# Reshaping a minibinder for ribosomal RNA large subunit methyltransferase H

The target, ribosomal RNA large subunit methyltransferase H from Peptococcaceae: MFEIKIIAAGKIRERYLQEGAAAYRQRLRAHARVDIVEVADEPCPQRLSEAEEENVRTREGKRLLGRVSGDDFVVLLDIEGREMDSSGFAHLLEELAERGKTRLVFIIGGSLGVADRVRRRADFRWSFSRLTFPHQLMRLALLEQLNRILVR

The starting binder, 70 residues long: MKKEELYKKLKKYFGPHSIIKDFLAYFLVDLIKNGLLTEEQAIKVAKIVAEEGDEKAFKYLNKVVAEVKR

Here is the predicted structure of the unmutated complex.
Amino acid sequence: MFEIKIIAAGKIRERYLQEGAAAYRQRLRAHARVDIVEVADEPCPQRLSEAEEENVRTREGKRLLGRVSGDDFVVLLDIEGREMDSSGFAHLLEELAERGKTRLVFIIGGSLGVADRVRRRADFRWSFSRLTFPHQLMRLALLEQLNRILVR
Amino acid sequence: MKKEELYKKLKKYFGPHSIIKDFLAYFLVDLIKNGLLTEEQAIKVAKIVAEEGDEKAFKYLNKVVAEVKR
Repeated sequence: MFEIKIIAAGKIRERYLQEGAAAYRQRLRAHARVDIVEVADEPCPQRLSEAEEENVRTREGKRLLGRVSGDDFVVLLDIEGREMDSSGFAHLLEELAERGKTRLVFIIGGSLGVADRVRRRADFRWSFSRLTFPHQLMRLALLEQLNRILVR
Repeated sequence: MKKEELYKKLKKYFGPHSIIKDFLAYFLVDLIKNGLLTEEQAIKVAKIVAEEGDEKAFKYLNKVVAEVKR
């Protein structure tokens, strides 16, 4: 059985999304231990310099990585990552389980993305789309993917 | 209407496949079945995603779901 931690910058604010996420989590309970950890995101004024954006990514990255252990297999959701469907990712998980690597961490960054330090920590970078999507929807999409892979 | 038929109908409007668009098609079907969204509103979400982008689609979805009695 996998132990899964989803570390996300920011909160799900809409009730219908909170309820959707809860439903996906409920279906996973017999198949994996899933923990969702929300870290504080940074305020993002409309007009940030490049330096200010990097400061935001750095501070958020420290919070995200502070919840990661050295023994975790880390998956970063990243638009520049590998395009892989649920079947392909399921094969990766099977290989990890055969090696006894069952502590998984998924990282979802904030609206400005993540610092390079977070990308370097990732053992696998997984792309759900080459286009950006709101992080609240990304979390639900991840939970739905885990349902497809683990709830059979 | 059956979930699979609604899903296929919505997929026609999303354009090129991606994990996010496939998820959204299923999620919108669930919202329709739970009375939080009409089929016409879900089609509009899909068209906005395909033509105008995710931020506008997300804003529209939040607005119309908030207007429905729970």

The site runs from target Glu14, Tyr16 and Leu17, across a helix bearing Leu137, Leu140, Ala141 and Glu144, to Trp126 and a loop carrying Phe128, Phe133 and Pro134. The binder meets it with helices 2 and 4. All structures and binding effects here are predictions, and none has been measured.

Each mutant is built on and compared with the template, the best design so far. Mutations are always in the binder.

## 1. Ile19 to Phe

The predicted affinity conferred by Ile19 to Phe falls far below that of the starting template. In helix 2, Ile19 rests against target Trp126, Phe128 and Gln145, and its backbone hydrogen-bonds to that of Phe128. An aromatic ring might seem suited to these neighbours, but the mutant has no reliable docked structure, leaving the cause unknown. Ile19 stays.

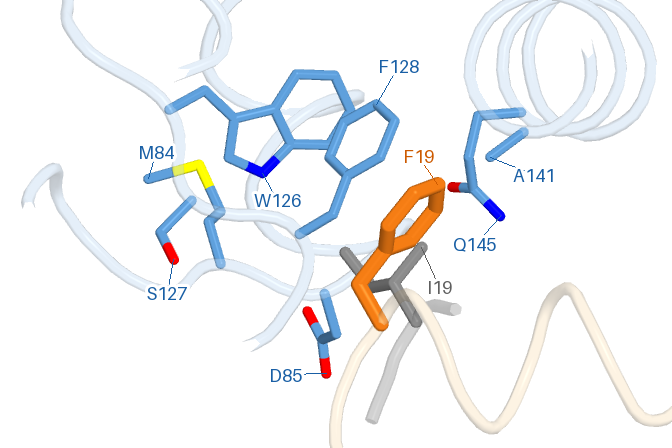
Ile19 to Phe near target Trp126, Phe128 and Gln145, with the old side chain gray, the new one orange and target residues blue. Throughout, dashed lines are the polar contacts of just the one model drawn; the text follows the consensus of the predictions, so the two can differ.

## 2. Asp54 to Tyr

Set against the template, the Asp54 to Tyr mutant is predicted to bind better. In helix 4, Asp54 touches target Phe133 and Pro134 and hydrogen-bonds to the Phe133 backbone. Tyrosine instead lies against Leu131 and Phe133, and binder Phe23 also reaches Phe133. Covering this nonpolar loop with a ring apparently outweighs losing that bond and the backbone bonds from binder Ile19 and Ile20 to target Phe128. This mutant becomes the template.

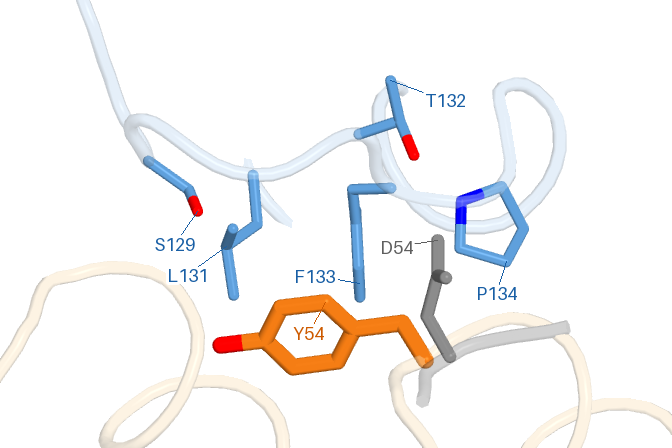
Asp54 to Tyr beside target Leu131, Phe133 and Pro134.

## 3. Leu24 to Glu

Upon mutation of Leu24 to Glu, the modelled complex forms far less readily. This helix 2 leucine now leans on target Phe133, and with glutamate no dependable binding arrangement emerges. Stripping water from a charged group to seat it against a nonpolar ring is probably too costly. Leu24 is kept.

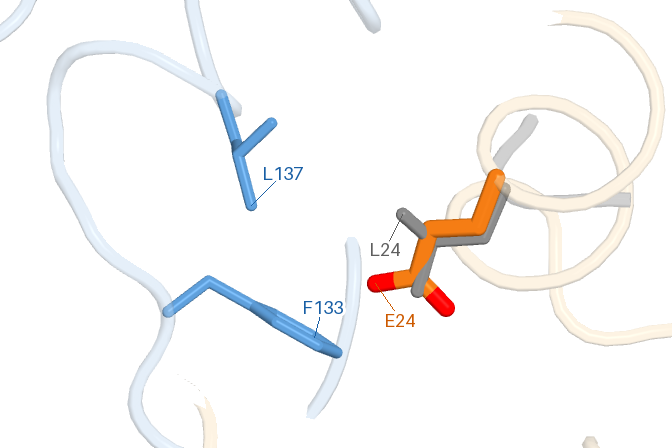
Leu24 to Glu near target Phe133 and Leu137.

## 4. Phe58 to His

Computed binding strength for the Phe58 to His mutant seems lower than for the template. From helix 4, Phe58 nestles among target Leu17, Pro134, Gln136 and Leu137. Histidine leaves them for Glu14 and Tyr16, hydrogen-bonding to the latter, while other binder contacts shift around it. The smaller, more polar ring appears a poor substitute in this mostly hydrophobic spot. Phe58 remains.

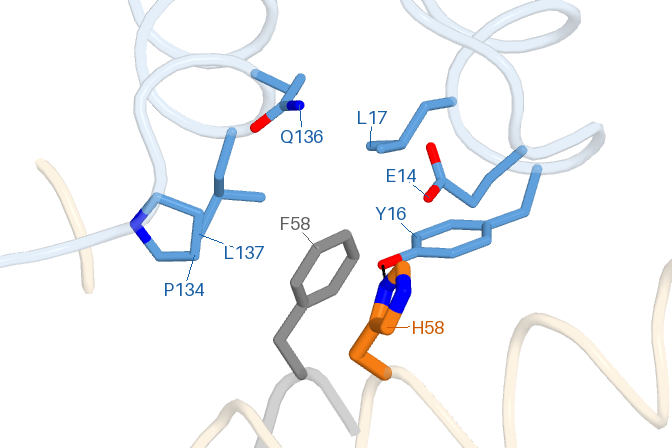
Phe58 to His among target Glu14, Tyr16, Leu17, Pro134 and Leu137.

## 5. Phe23 to Ser and Glu55 to Ser

The predicted affinity conferred by Phe23 to Ser with Glu55 to Ser trails that of the template. In helix 2, Phe23 covers target Phe133, Leu140, Ala141 and Glu144. Serine hydrogen-bonds to Glu144, Gln145 and the Ala141 backbone but gives up Phe133 and Leu140. In helix 4, Ser55 only grazes target Pro134, where glutamate made fuller contact. The new bonds may not repay the lost packing, though either mutation could be responsible. Neither is kept.

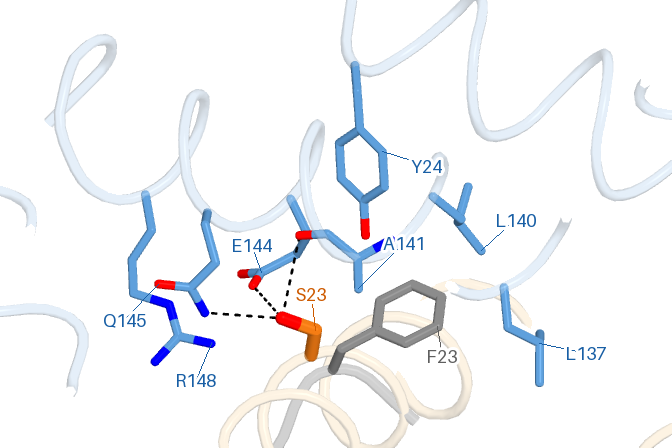
Phe23 to Ser near target Leu140, Ala141, Glu144 and Gln145.

## 6. Leu24 to Val

The Leu24 to Val mutant is compared with the template, and its predicted binding is inferior. Valine still touches target Phe133, and binder Ile20 gains contact with target Ser129, so the contacts do not explain the decline. Valine is shorter and less comfortable in a helix, which may matter. Leucine stays.

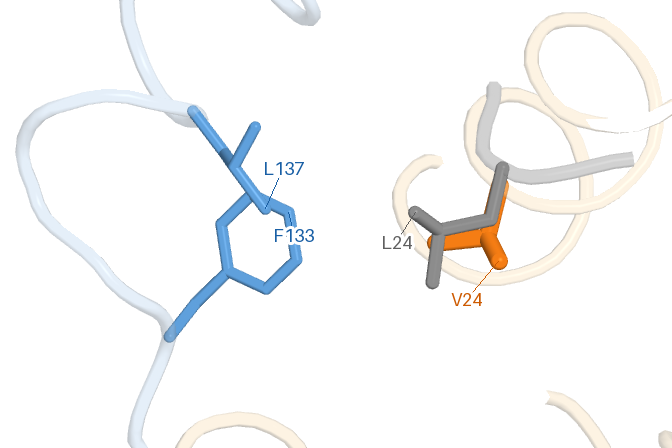
Leu24 to Val beside target Phe133 and Leu137.

## 7. Lys69 to Ser

With Lys69 changed to Ser, the modelled complex forms about as readily. At this far end of helix 4, neither side chain holds a lasting contact with the target, so there is presumably little to gain or lose in the exchange. The template keeps Lys69.

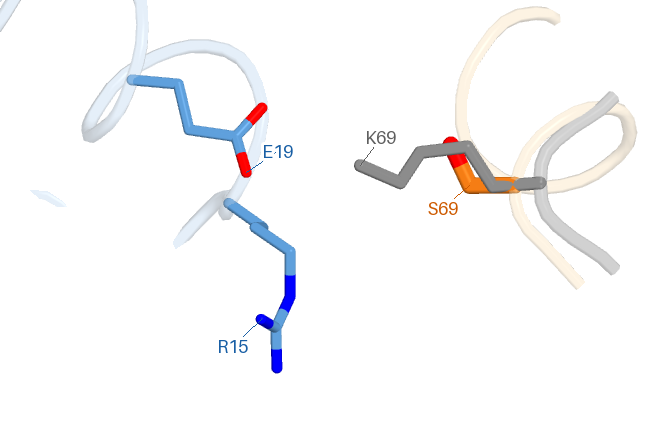
Lys69 to Ser, shown with target Arg15 and Glu19.

## 8. Phe23 to Tyr and Phe58 to Met

Predicted binding for the mutant combining Phe23 to Tyr and Phe58 to Met is far weaker than for the template. One mutation adds a hydroxyl to the ring by target Leu140, and the other replaces the ring by target Leu17 and Leu137 with a flexible chain. No trustworthy complex results, and their effects cannot be separated. Both are discarded.

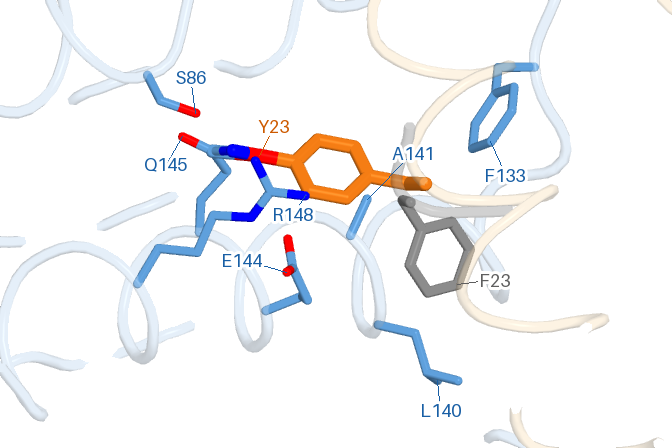
Phe23 to Tyr near target Phe133, Leu140, Ala141 and Glu144.

## 9. Asp22 to Leu and Leu61 to Glu

The computed affinity conferred by Asp22 to Leu with Leu61 to Glu lags far behind the template's. Asp22, in helix 2, now only brushes target Arg148, while Leu61, in helix 4, sits against target Tyr16. The mutant's position on the target is uncertain. Putting a charge against the Tyr16 ring is a plausible cause, but losing the acid near Arg148 could contribute. The template is unchanged.

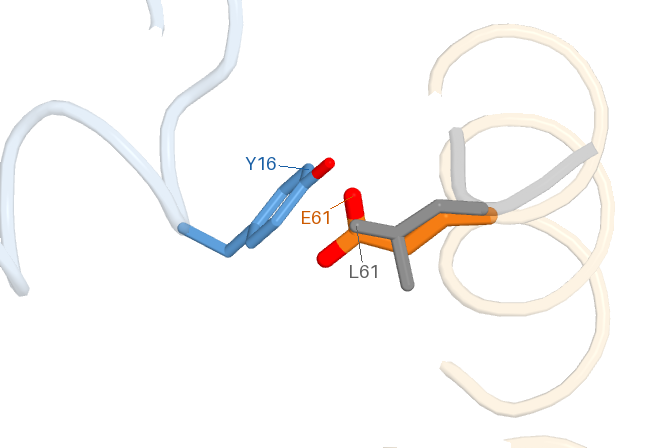
Leu61 to Glu beside target Tyr16, with the mutant laid onto the earlier design's pose.

## 10. Asn62 to Glu

Next to the template, the Asn62 to Glu mutant is predicted to bind far worse. In helix 4, Asn62 touches target Glu14 and hydrogen-bonds to target Tyr16. Glutamate loses that bond and brings its negative charge close to Glu14, so repulsion is a likely contributor. Binder Phe58 also loses touch with target Gln136. Asn62 is retained.

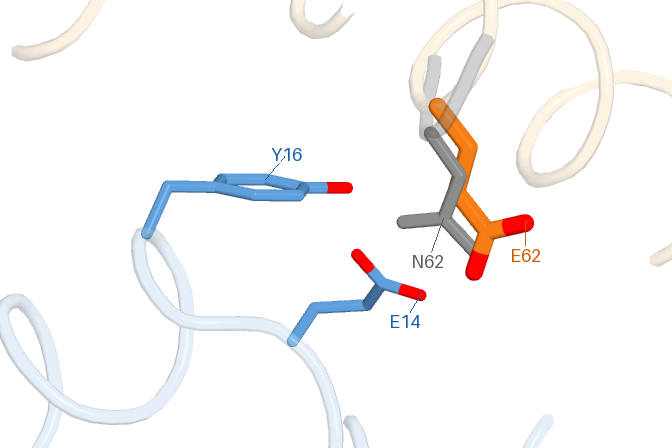
Asn62 to Glu beside target Glu14 and Tyr16.

## 11. Tyr54 to Phe and Phe58 to Met

Upon mutation of Tyr54 to Phe and Phe58 to Met, the complex is predicted to form far less readily. Phe54 keeps target Phe133 but trades Leu131 for Pro134. Met58 holds only Leu137, letting go of Leu17, Pro134 and Gln136. That retreat echoes the histidine mutant and points to position 58, although methionine is never tested alone. Neither mutation goes forward.

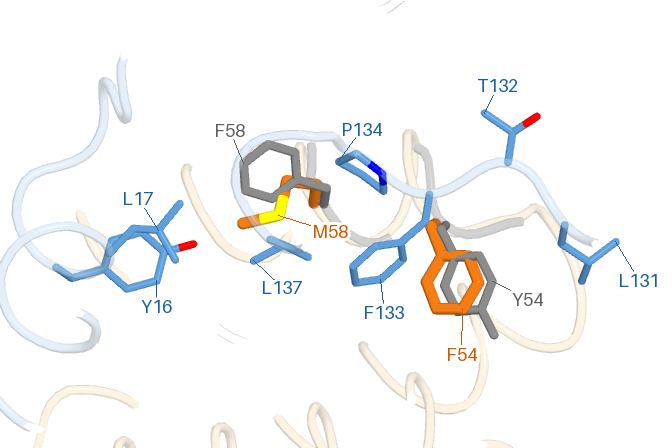
Tyr54 to Phe and Phe58 to Met near target Leu17, Leu131, Phe133, Pro134 and Leu137.

## 12. Leu36 to Gln and Asn62 to His

Modelled binding strength with Leu36 to Gln and Asn62 to His seems lower than for the template. Residue 36, in a binder loop, skims target Tyr16 either way, and as glutamine also skims target Glu19. His62 preserves the Glu14 contact and the Tyr16 hydrogen bond. Binder Leu24 and Phe58 lose target Phe133 and Gln136, respectively, hinting at a shifted fit with no clear culprit. The template stands.

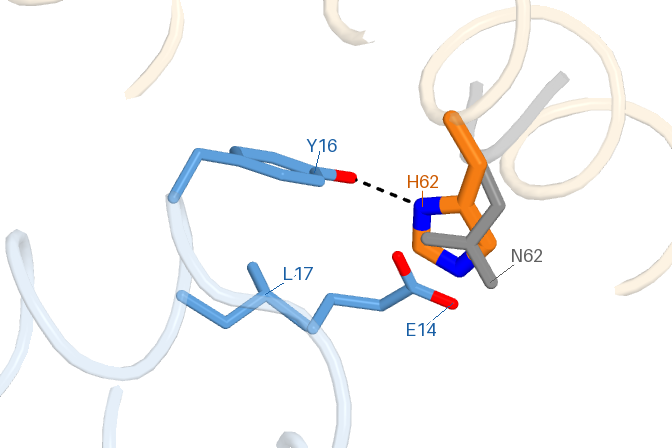
Asn62 to His near target Glu14, Tyr16 and Leu17.

## 13. Phe23 to Val

The affinity expected from Phe23 to Val is far below the template's. Valine touches target Ala141 and Glu144 but no longer Phe133 or Leu140. Binder Leu24 and Phe58 also lose target Phe133 and Leu137, respectively, and a salt bridge from binder Asp22 to target Arg148 does not compensate. Being nonpolar seems insufficient here without the ring's reach. Phe23 stays.

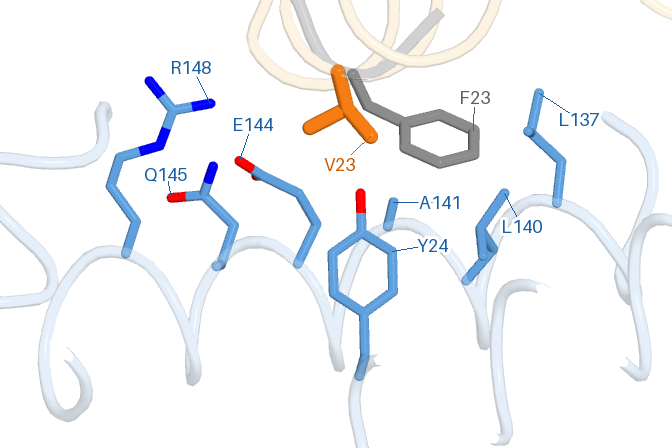
Phe23 to Val near target Leu140, Ala141 and Glu144.

## 14. Ile19 to Trp and Tyr26 to Met

The mutant pairing Ile19 to Trp with Tyr26 to Met is set against the template, and its predicted binding is superior. Trp19 keeps target Trp126, Phe128 and Gln145, adds Asp85 and Ala141, and hydrogen-bonds to the Met84 backbone. Further along helix 2, residue 26 moves from target Arg148 to Glu144. Tryptophan offers both a broad surface and a hydrogen-bond donor, which phenylalanine lacks. That may explain the gain, but Met26 could share the credit. Both enter the template.

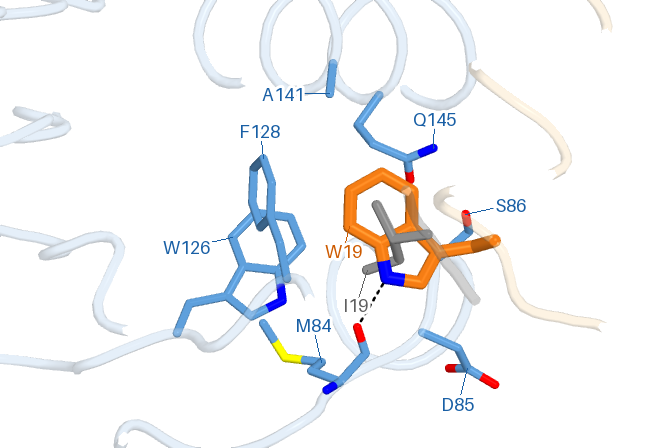
Ile19 to Trp among target Met84, Asp85, Trp126, Phe128, Ala141 and Gln145.

## 15. Glu55 to Val and Lys69 to Gln

Upon mutation of Glu55 to Val and Lys69 to Gln, the modelled complex forms more readily. Glu55 touches target Thr132 and Pro134 in the template, whereas valine offers Thr132 alone a compact, uncharged surface. Unlike lysine, Gln69 lies against target Arg15 and makes a hydrogen bond with it involving the backbone. A neutral residue may approach arginine more easily, but serine brought no gain, so charge removal there seems insufficient. Either mutation may be responsible, and both are adopted.

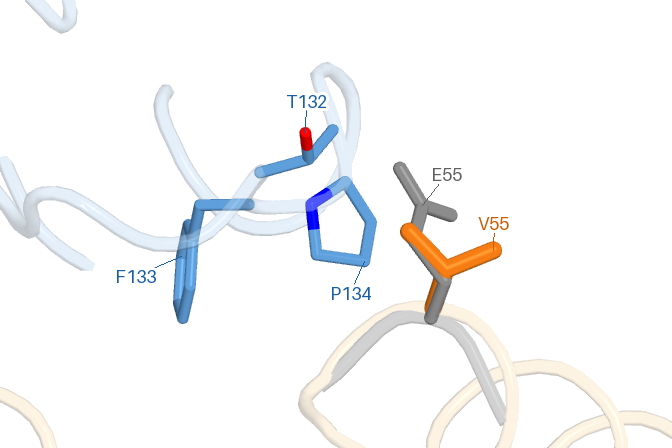
Glu55 to Val beside target Thr132, Phe133 and Pro134.

## 16. Val55 to Asp and Gln69 to Lys

Computed binding strength with Val55 to Asp and Gln69 to Lys seems far lower than for the template. Asp55 makes only glancing contact with target Thr132 and Pro134, and the restored lysine loses the hold on target Arg15. Both ends of the helix 4 interface appear loosened, though their shares in the decline are unknown. Val55 and Gln69 remain.

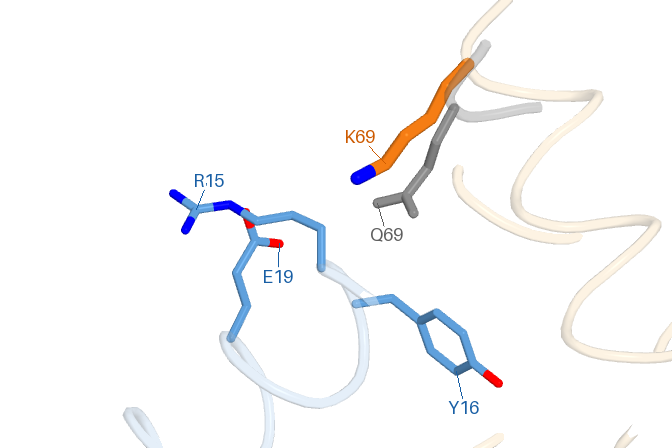
Gln69 to Lys near target Arg15, Tyr16 and Glu19.

## 17. Leu36 to Asp

The predicted affinity conferred by Leu36 to Asp trails that of the template. The loop leucine scarcely meets target Tyr16, but aspartate puts a negative charge near target Glu19. Repulsion may thus matter even at the rim of the site. Since the glutamine-containing mutant also declined, losing leucine itself could contribute. Leu36 is kept.

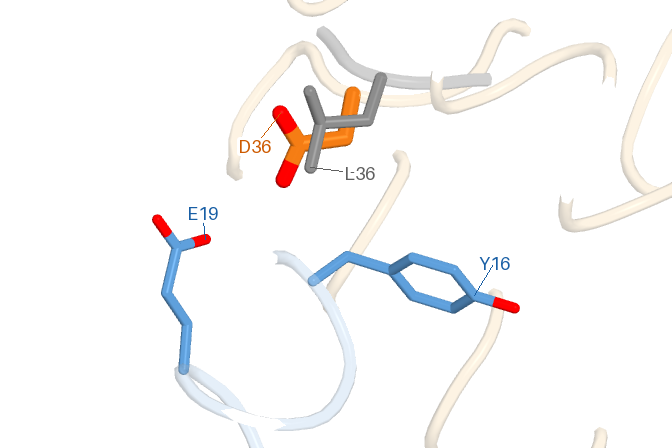
Leu36 to Asp near target Tyr16 and Glu19.

## 18. Phe23 to Tyr and Leu31 to Ile

Compared with the template, the mutant with Phe23 to Tyr and Leu31 to Ile is predicted to bind less well. These helix 2 positions keep their target partners: Leu140, Ala141 and Glu144 for residue 23, and Tyr16 for residue 31. Elsewhere, binder Phe27 swaps target Leu140 for Leu137, and binder Trp19 and Asn62 lose packing against target Ala141 and Tyr16, respectively. Either small change in shape may unsettle the surrounding fit. Neither is adopted.

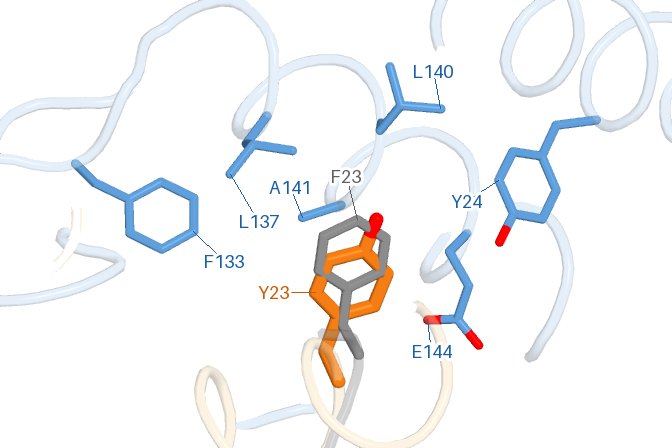
Phe23 to Tyr near target Leu140, Ala141 and Glu144.

## What this target wants

The best design is mutant 15: MKKEELYKKLKKYFGPHSWIKDFLAMFLVDLIKNGLLTEEQAIKVAKIVAEEGYVKAFKYLNKVVAEVQR

It carries Ile19 to Trp, Tyr26 to Met, Asp54 to Tyr, Glu55 to Val and Lys69 to Gln. It is predicted to bind far better than the starting design, with a confidently modelled interface.

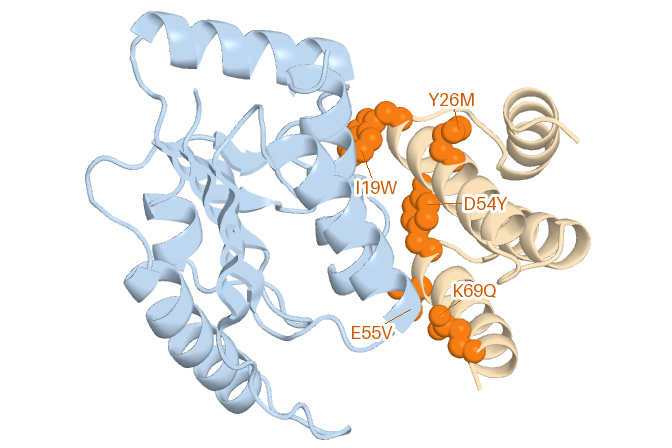
The final complex, with the target pale blue, the binder pale orange and side chains that differ from the start as orange spheres.

The predictions favor a hydrophobic centre with well-fitted rings: binder Phe23 over target Leu140 and Ala141, and binder Phe58 among target Leu17, Pro134 and Leu137. Binder Tyr54 and Leu24 cover target Phe133. Binder Phe27, Leu31, Leu61 and Val65 gather around target Tyr16, to which the neutral amide of binder Asn62 hydrogen-bonds. Phe27 and Val65, like Ile20 by target Phe128, are never varied.

At the edges, the predictions favor binder Trp19 reaching the target Met84 backbone, Val55 against target Thr132 and Gln69 against target Arg15, although each arrives alongside another mutation.

They disfavor shrinking binder residues 23, 24 or 58, placing a charge against target Phe133, and bringing acids near target Glu14 or Glu19. Phenylalanine at binder position 19 also fares poorly, so aromatic character alone seems insufficient, and new hydrogen bonds do not appear to make up for lost packing at the centre.